The starting design is a nanobody set against RuvB from Lactobacillaceae, the motor subunit of the Holliday junction branch migration complex. Nothing here has been measured: every structure and every effect on binding is a computed prediction.

Target sequence: MPPFTLIGATTRAGMLSQPLRDRFGIVEHMAYYNTDELATIILRSADVFGTSISEQGAYELARRSRGTPRIANRLLKRVRDFAIVNGASEITDETVDYALKLLKVDKMGLDQIDHKILHTMIDFYNGGPVGVNTIAANIGEEVETIESMYEPYLLQIGFIQRTPRGRQVAPLAYEHLHIPYPNKE

Starting nanobody: QVQLVESGGGLVQAGGSLRLSCAASGFTVSNANNWWYRQAPGKEREWVAAIIVLFGETWYADSVKGRFTISRDNAKNTVYLQMNSLKPEDTAVYYCNVQEIDKGGTTDDYWGQGTQVTVSA

Predicted starting complex, target first:
């Protein structure tokens, strides 16, 4: 999981002082690309790859790429491979939706581990607060994996919140999962 | 130090409109997820609307969809909630809430003091 794989075109702050960034190693600015910026990157990457993608396809892929150009480019290549195997001449939003459903990446870019995290918190801890060690133990993952690979995005999109007593699932995540939010009344 | 000040509440007849404001200092609203919640007497605080920076999208609770619009003015560092077609059940104290993106996660729910909205029949 090298943090520098996307330095060139992939971070909003990543274009500053390339030699200085190399000297500091894995320091990340914690910046994400919004969906419009990421769609622009996807369109450029598709052109470089010689892959036909519609604007709607690029936008749909961007929404599911976790604000990260490295993930966007990886998913683009997988959707392209799917499109080739199925004889599609252009990647459309329907192509993206179908392919990513098979890859178990939902409409907000959540994978199976994201879903395990949220459902564990909701089903067994009433949406929290719950500590990361407890979440990790329940889903069979390392604490560092949750904290470094999953939690930052869930915090960024407002699906979880940190409190002094642990992590708590926010209303938007309930809406996304189609689960009634407790205490709405 | 983050500070949030809500304003724009008041008494309005059913069918009327109000615009709530949340003026922020100590951070930039365009760098944060912005939320509106409300709490009616004797009820739990409930979510109303959100702006999620990453998606550039707005989200609404079912009870307010089509009537309420969340927005922001980056130059004034202010978040708004436009409330149209108000109903008596919209009567509540309205709170803005901020989730800062680059502060190591949001664990200290930054809340305003609230502004009262009362909708008379």
């Amino acid at each position: 999981m090298p943090p520098f794989t996307l330095i060139g075109a992939t971070t909003r702050a990543g274009m500053l002082s390339q030699p200085l960034r190399d000297r500091f190693g894995i320091v990340e600015h914690m910046a994400y690309y919004n969906t419009d910026e990421l769609a622009t990157i996807i369109l450029r990457s598709a052109d470089v790859f010689g892959t036909s993608i519609s604007e709607q396809g690029a936008y749909e892929l961007a929404r599911r790429s976790r604000g990260t150009p490295r993930i966007a480019n990886r998913l683009l290549k997988r959707v392209r491979d799917f499109a080739i195997v199925n004889g599609a001449s252009e990647i459309t939003d329907e192509t993206v939706d179908y392919a990513l459903k098979l890859l178990k990446v939902d409409k907000m870019g959540l994978d199976q581990i994201d879903h395990k995290i949220l459902h564990t918190m909701i089903d067994f801890y009433n949406g929290g607060p719950v500590g990361v060690n407890t979440i990790a133990a329940n889903i069979g993952e390392e604490v560092e994996t949750i904290e470094s690979m999953y939690e930052p995005y869930l915090l960024q999109i407002g699906f979880i919140q940190r409190t002094p007593r642990g992590r708590q699932v926010a209303p938007l995540a309930y809406e996304h999962l189609h689960i009634p939010y407790p205490n709405k009344e | 130090q983050v500070q949030l000040v809500e304003s724009g509440g008041g008494l309005v007849q059913a069918g009327g409109s109000l615009r709530l404001s949340c003026a922020a200092s100590g951070f930039t609203v365009s760098n944060a997820n912005n939320w509106w919640y409300r709490q009616a007497p004797g009820k739990e605080r409930e979510w109303v609307a959100a702006i999620i920076v990453l998606f550039g999208e707005t989200w609404y609770a079912d009870s307010v969809k089509g009537r309420f619009t969340i927005s922001r003015d980056n130059a004034k560092n202010t978040v708004y909630l436009q409330m149209n077609s108000l109903k008596p059940e919209d009567t509540a104290v309205y709170y803005c809430n901020v989730q800062e993106i680059d502060k190591g996660g949001t664990t200290d729910d930054y809340w305003g003091q609230g502004t009262q909205v009362t909708v008379s029949a």

Residues are numbered sequentially along each chain, not by an antibody scheme. The nanobody's CDR2 lies across the target helix bearing Y153, Q156 and I157, and reaches target M108. Binder W35, W47 and W59 gather around target L172 on another helix, while CDR1 and CDR3 hydrogen-bond to target backbone. Each mutant is compared with the baseline, the best design so far, and all substitutions are in the binder.

## Positions 54, 59 and 105

Q: What happens with L54I and W59M in CDR2, plus G105D in CDR3?

A: Predicted affinity falls sharply. In the baseline, L54 nestles among target Y32, Y153, Q156 and I157, W59 covers target M108, L172 and E175, and G105 only grazes the target. The mutant cannot be placed reliably. Reshaping the hydrophobic contacts may be responsible, but the substitutions cannot be judged separately.

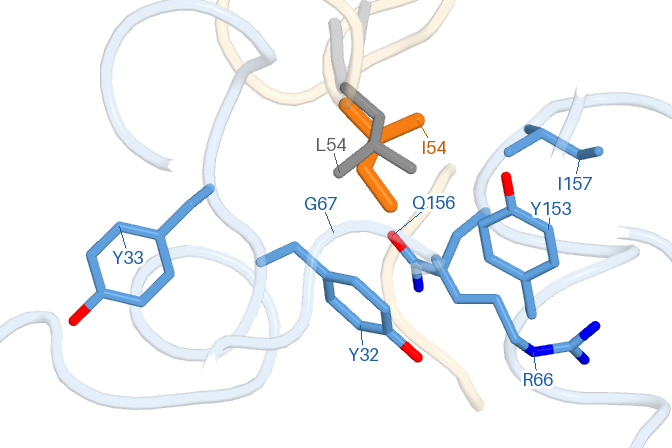
L54I near target Y32, Y153, Q156 and I157, with the old side chain gray, the new one orange and target residues blue. Each close-up shows one of several predicted models, with close polar atoms joined by dashes; the text follows the consensus of the predictions, so the two can differ.

## Position 52

Q: What does I52Q do in CDR2?

A: The mutant is predicted to bind much more tightly and becomes the baseline. Isoleucine rests against target I157 and L172. Glutamine keeps those contacts and adds a hydrogen bond to the I157 backbone, probably satisfying a polar group that a hydrocarbon cannot. Nearby, binder F55 gains contact with target Y153, and binder W59 with target F159 and H176.

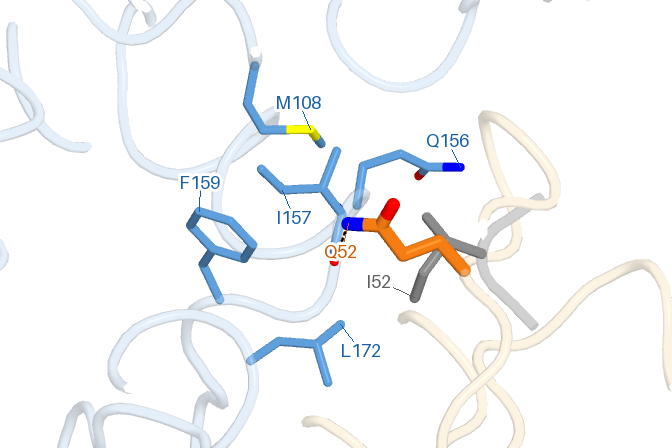
I52Q beside target I157, F159 and L172.

## Positions 50, 54 and 107

Q: How do A50W and L54T in CDR2 fare with T107Q in CDR3?

A: Predicted affinity drops steeply. Baseline A50 touches target L172, L54 lies against target Y32 and Y153, and T107 hydrogen-bonds to the backbone of target R162. No dependable pose emerges for the mutant. Tryptophan may crowd L172, or threonine may offer too little nonpolar surface at 54.

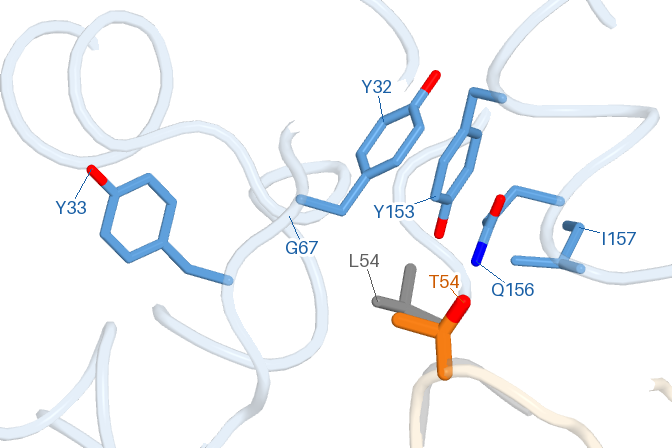
L54T, laid onto the earlier design's pose, near target Y32, Y153, Q156 and I157.

## Position 33

Q: What follows from N33F in CDR1?

A: This mutant is predicted to bind far more weakly. Asparagine hydrogen-bonds to the backbone of target Q156, whereas a phenyl ring cannot and needs more room. That plausibly explains the decline, though the mutant's placement is too uncertain to inspect.

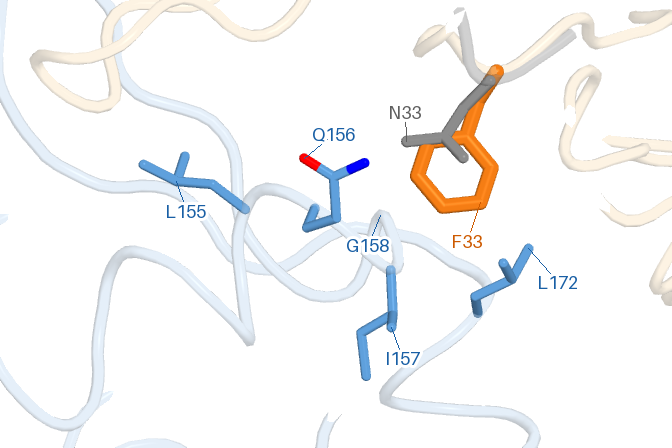
N33F, laid onto the earlier design's pose, near target L155, Q156 and I157.

## Position 102

Q: What is the effect of D102N in CDR3?

A: Predicted affinity is essentially unchanged, and the baseline stays. Neither residue keeps in contact with the target, so the lost negative charge apparently has no partner there.

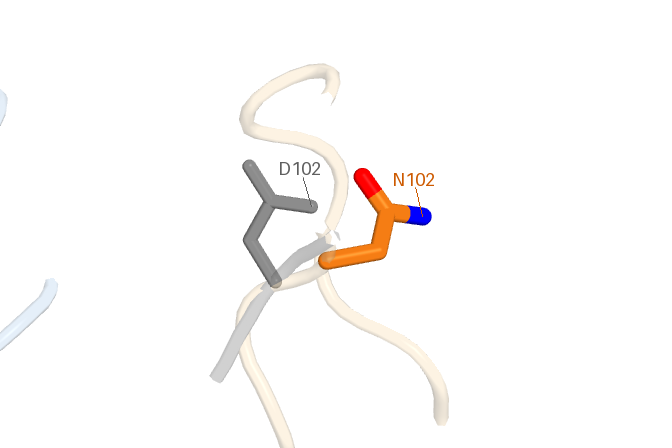
D102N, with no target residue close enough to draw.

## Positions 50, 55 and 107

Q: What about A50Q and F55H in CDR2, together with T107K?

A: A large fall in predicted affinity follows. Q50 still meets target L172, but H55 gives up the phenylalanine's contacts with target M108 and Y153, and K107 merely brushes target R162, without the backbone hydrogen bonds. The binder shifts, and its W35 leaves target P171 and L172. Lysine beside arginine may be unfavorable, though any of these substitutions could drive the move.

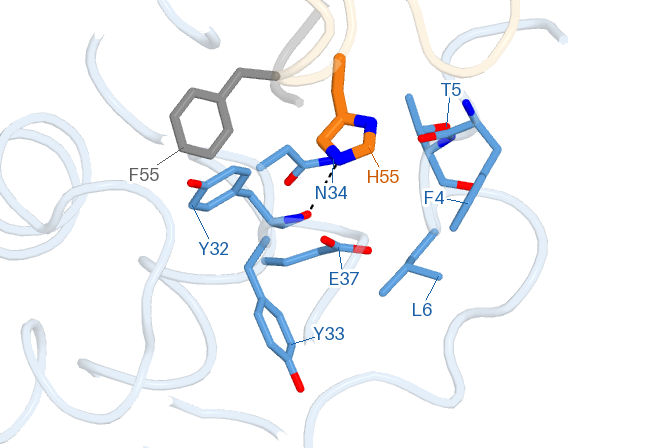
F55H, with the old binder laid onto the new pose, near target Y32, Y33 and N34.

## Position 59

Q: How does W59I fare in CDR2?

A: Binding is predicted to be far weaker. The tryptophan spans target M108, F159, L172, E175 and H176, and with isoleucine no convincing complex forms. Hydrophobicity alone seems insufficient for a patch this broad, which also fits the earlier mutant containing W59M.

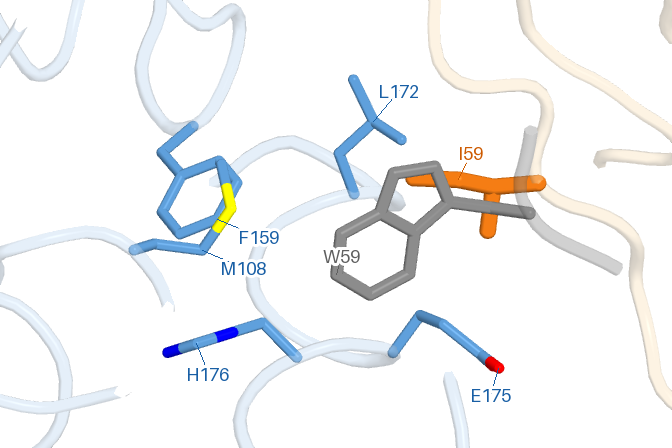
W59I among target M108, F159, L172, E175 and H176.

## Position 106

Q: What does T106N do in CDR3?

A: Predicted affinity holds about level, so T106 stays. Threonine skims target R162, and asparagine skims R162 and T163. Neither small polar side chain appears to engage this strand enough to matter.

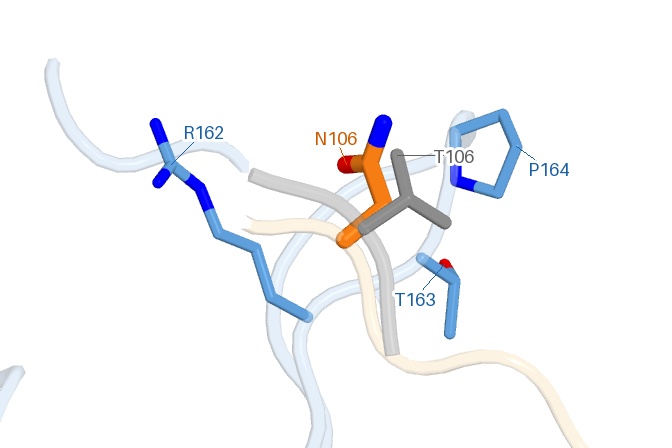
T106N beside target R162, T163 and P164.

## Position 101

Q: What comes of I101A in CDR3?

A: There is little change in predicted affinity, and I101 is retained. Isoleucine leans on target L155 and Q156, while alanine only just reaches Q156. A visible contact evidently need not contribute much.

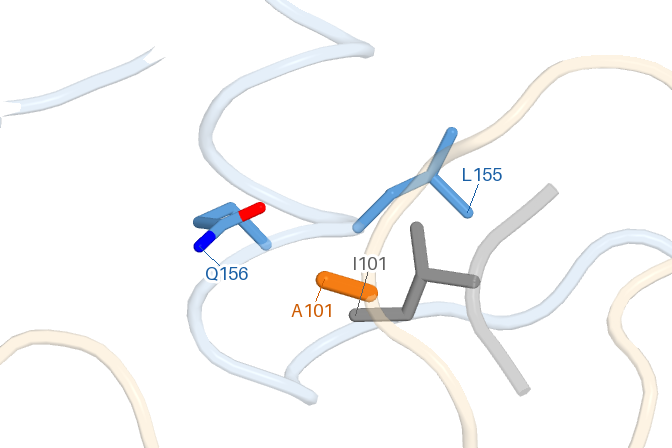
I101A next to target L155 and Q156.

## Position 33 again

Q: What happens with N33T?

A: Predicted affinity falls. Threonine sits lightly against target Q156 and I157, without asparagine's hydrogen bond to the Q156 backbone, and framework E44 loses touch with target K184. Together with N33F, this suggests that the site needs a polar group at the right reach.

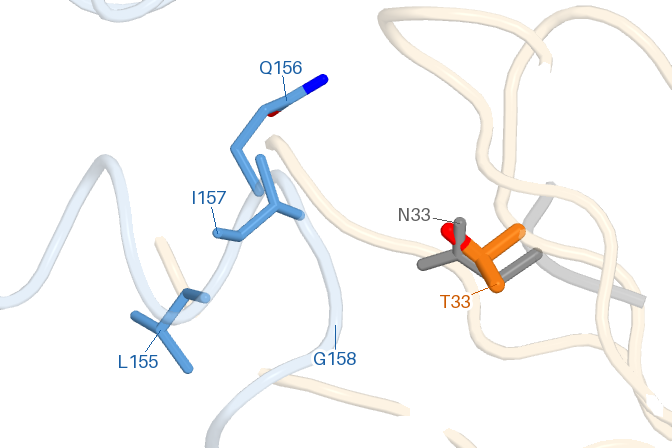
N33T near target Q156, I157 and G158.

## Position 102 again

Q: How does D102S compare?

A: The mutant is predicted to bind about as well as the baseline, which stands. Serine, like aspartate and asparagine, makes no lasting target contact, so this position seems to lie outside the interface.

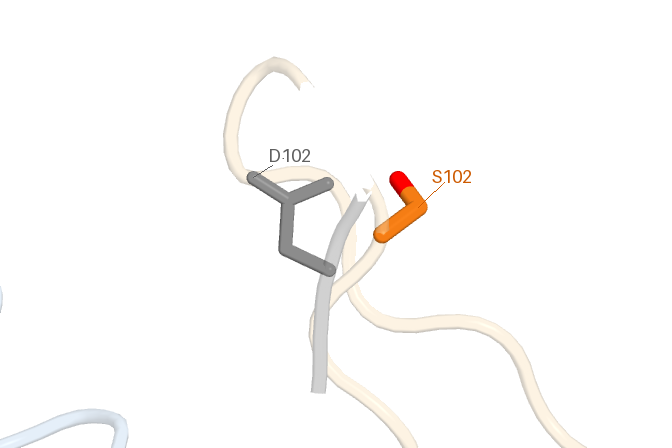
D102S, with no target residue near enough to show.

## Position 52 again

Q: What does Q52T do?

A: It is predicted to bind more weakly. Threonine loses glutamine's hydrogen bond to the backbone of target I157 and makes only faint contact with I157 and L172. Isoleucine lacks the polar tip and threonine the length, so glutamine probably suits by having both.

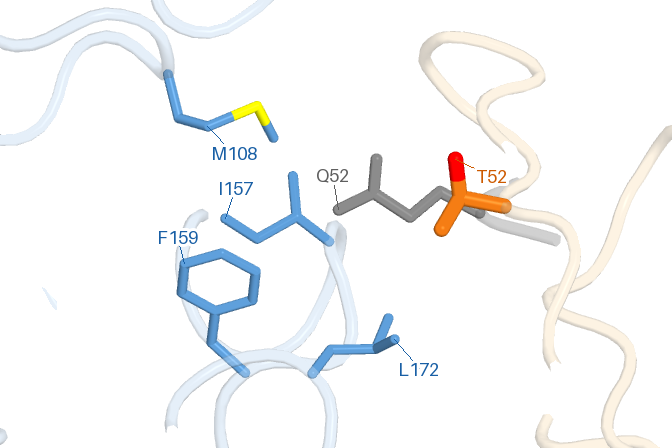
Q52T facing target I157, F159 and L172.

## Positions 55, 105 and 106

Q: What results from F55P in CDR2 with G105L and T106N in CDR3?

A: Predicted affinity goes down. P55 keeps contact with target M108 and gains a backbone hydrogen bond to target T35, but lets go of Y153. L105 and N106 stay marginal near target R162, and binder Q99 loses its hydrogen bond to target Q161. Since T106N alone is neutral, suspicion falls on the other two substitutions.

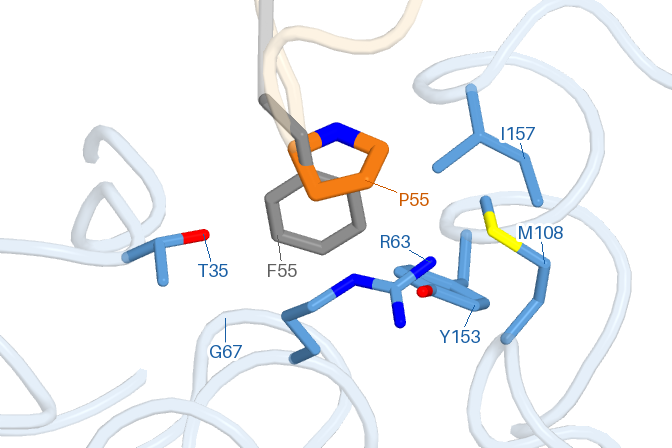
F55P near target T35, M108 and Y153.

## Positions 54, 55 and 107

Q: And L54K and F55L, combined with T107A?

A: The mutant is predicted to bind much more weakly, and its position on the target is unresolved. Lysine brings charge to where L54 meets target Y32, Y153 and I157, leucine replaces the ring against target M108 and Y153, and alanine removes a hydroxyl beside target R162. Each is a plausible cost, and none is isolated.

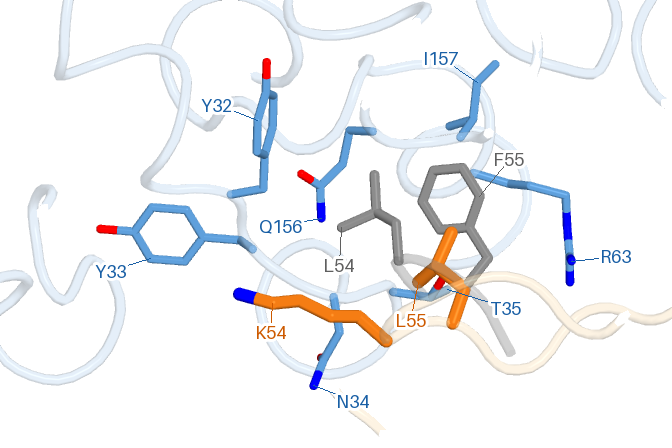
L54K and F55L, laid onto the earlier design's pose, near target Y32, Q156 and I157.

## Position 101 again

Q: What is the effect of I101V?

A: Predicted affinity scarcely moves, and the baseline is kept. Valine preserves isoleucine's contacts with target L155 and Q156. As alanine is also tolerated, size seems to matter little over this range.

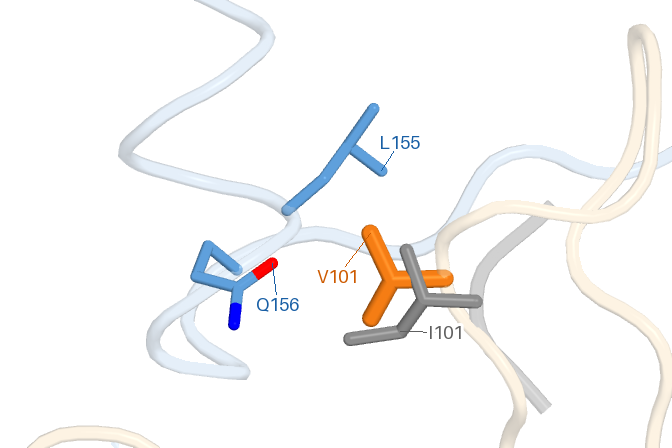
I101V against target L155 and Q156.

## Positions 55, 99 and 101

Q: How does F55R fare alongside Q99F and I101V in CDR3?

A: Predicted affinity falls a long way, and no trustworthy pose remains. Arginine puts positive charge where F55 meets target M108 and Y153, not far from target R63. Phenylalanine cannot reproduce the hydrogen bond from Q99 to target Q161. I101V is neutral alone, so F55R, Q99F or both are the likelier cause.

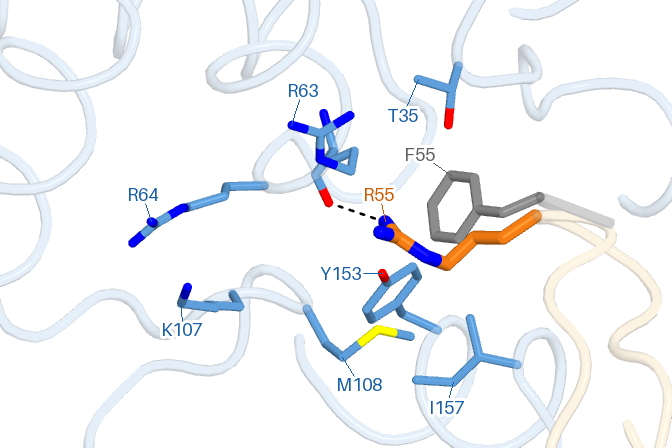
F55R near target R63, M108 and Y153.

## Positions 104, 106 and 109

Q: What do G104S, T106L and D109S do together in CDR3?

A: Predicted affinity rises, and all three enter the baseline. L106 settles against target R162 and T163, which threonine hardly reaches. S104 newly brushes R162, position 109 stays clear of the target, and binder F55 gains contact with target R63. Leucine covering the nonpolar parts of that strand is an attractive explanation, but the credit belongs to the set.

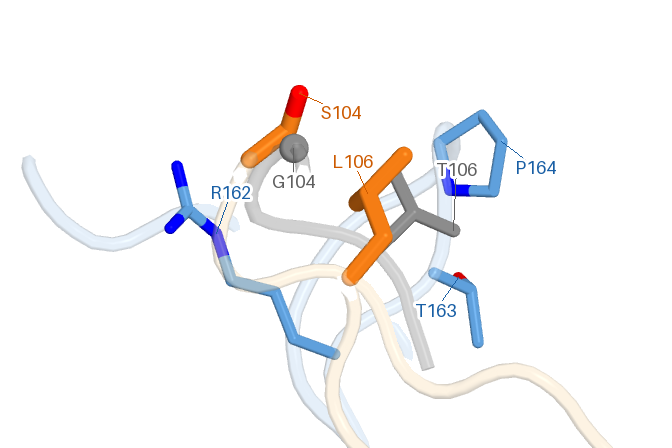
T106L and G104S beside target R162, T163 and P164.

## Position 53

Q: What happens with V53Q in CDR2?

A: The mutant is predicted to bind more tightly, and the substitution is kept. Valine only grazes target Q156, whereas glutamine hydrogen-bonds to it. The longer side chain and its amide probably turn an idle neighbor into a partner.

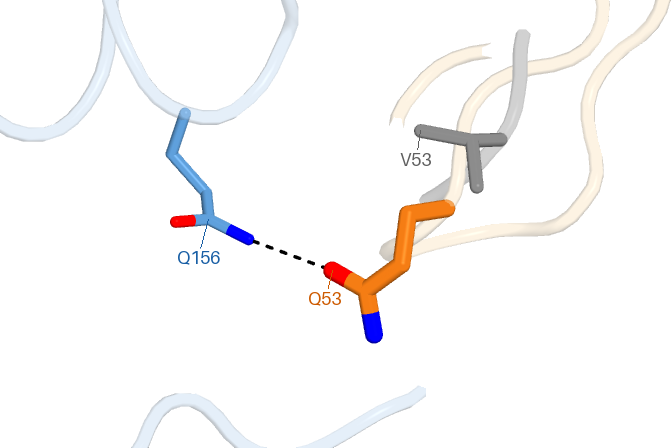
V53Q next to target Q156.

## What this target wants

The best design carries I52Q, V53Q, G104S, T106L and D109S, and is predicted to bind far more tightly than the start.

Final nanobody: QVQLVESGGGLVQAGGSLRLSCAASGFTVSNANNWWYRQAPGKEREWVAAIQQLFGETWYADSVKGRFTISRDNAKNTVYLQMNSLKPEDTAVYYCNVQEIDKSGLTDSYWGQGTQVTVSA

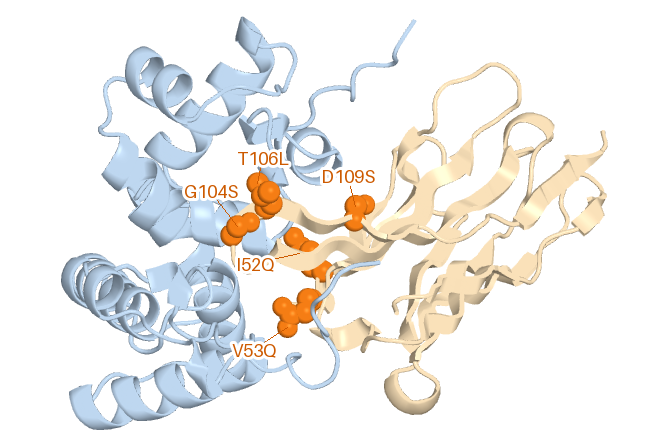
The whole final complex, with the target pale blue, the binder pale orange and side chains that differ from the start as orange spheres.

The predictions favor amide side chains around target Q156 and I157. Binder N33 and Q52 hydrogen-bond to their backbone, and binder Q53 to Q156. They also favor a broad aromatic at binder position 59, where tryptophan bridges target M108, F159 and the L172 helix, with binder W35, W47 and A50 also meeting L172.

Evidence from combined substitutions is less direct. It favors keeping binder L54 against target Y32, and binder F55 against target M108 and Y153. Along the target's Q161 to T163 strand, it favors binder Q99 and T107 for hydrogen bonds and L106 for nonpolar contact. Binder positions 101 and 102 tolerate the changes tried.

The predictions argue against a ring or threonine at binder position 33, threonine or isoleucine at 52, and a smaller hydrophobic side chain at 59. More tentatively, they disfavor bulk at 50, positive charge at 54, 55 or 107, and loss of the ring at 55.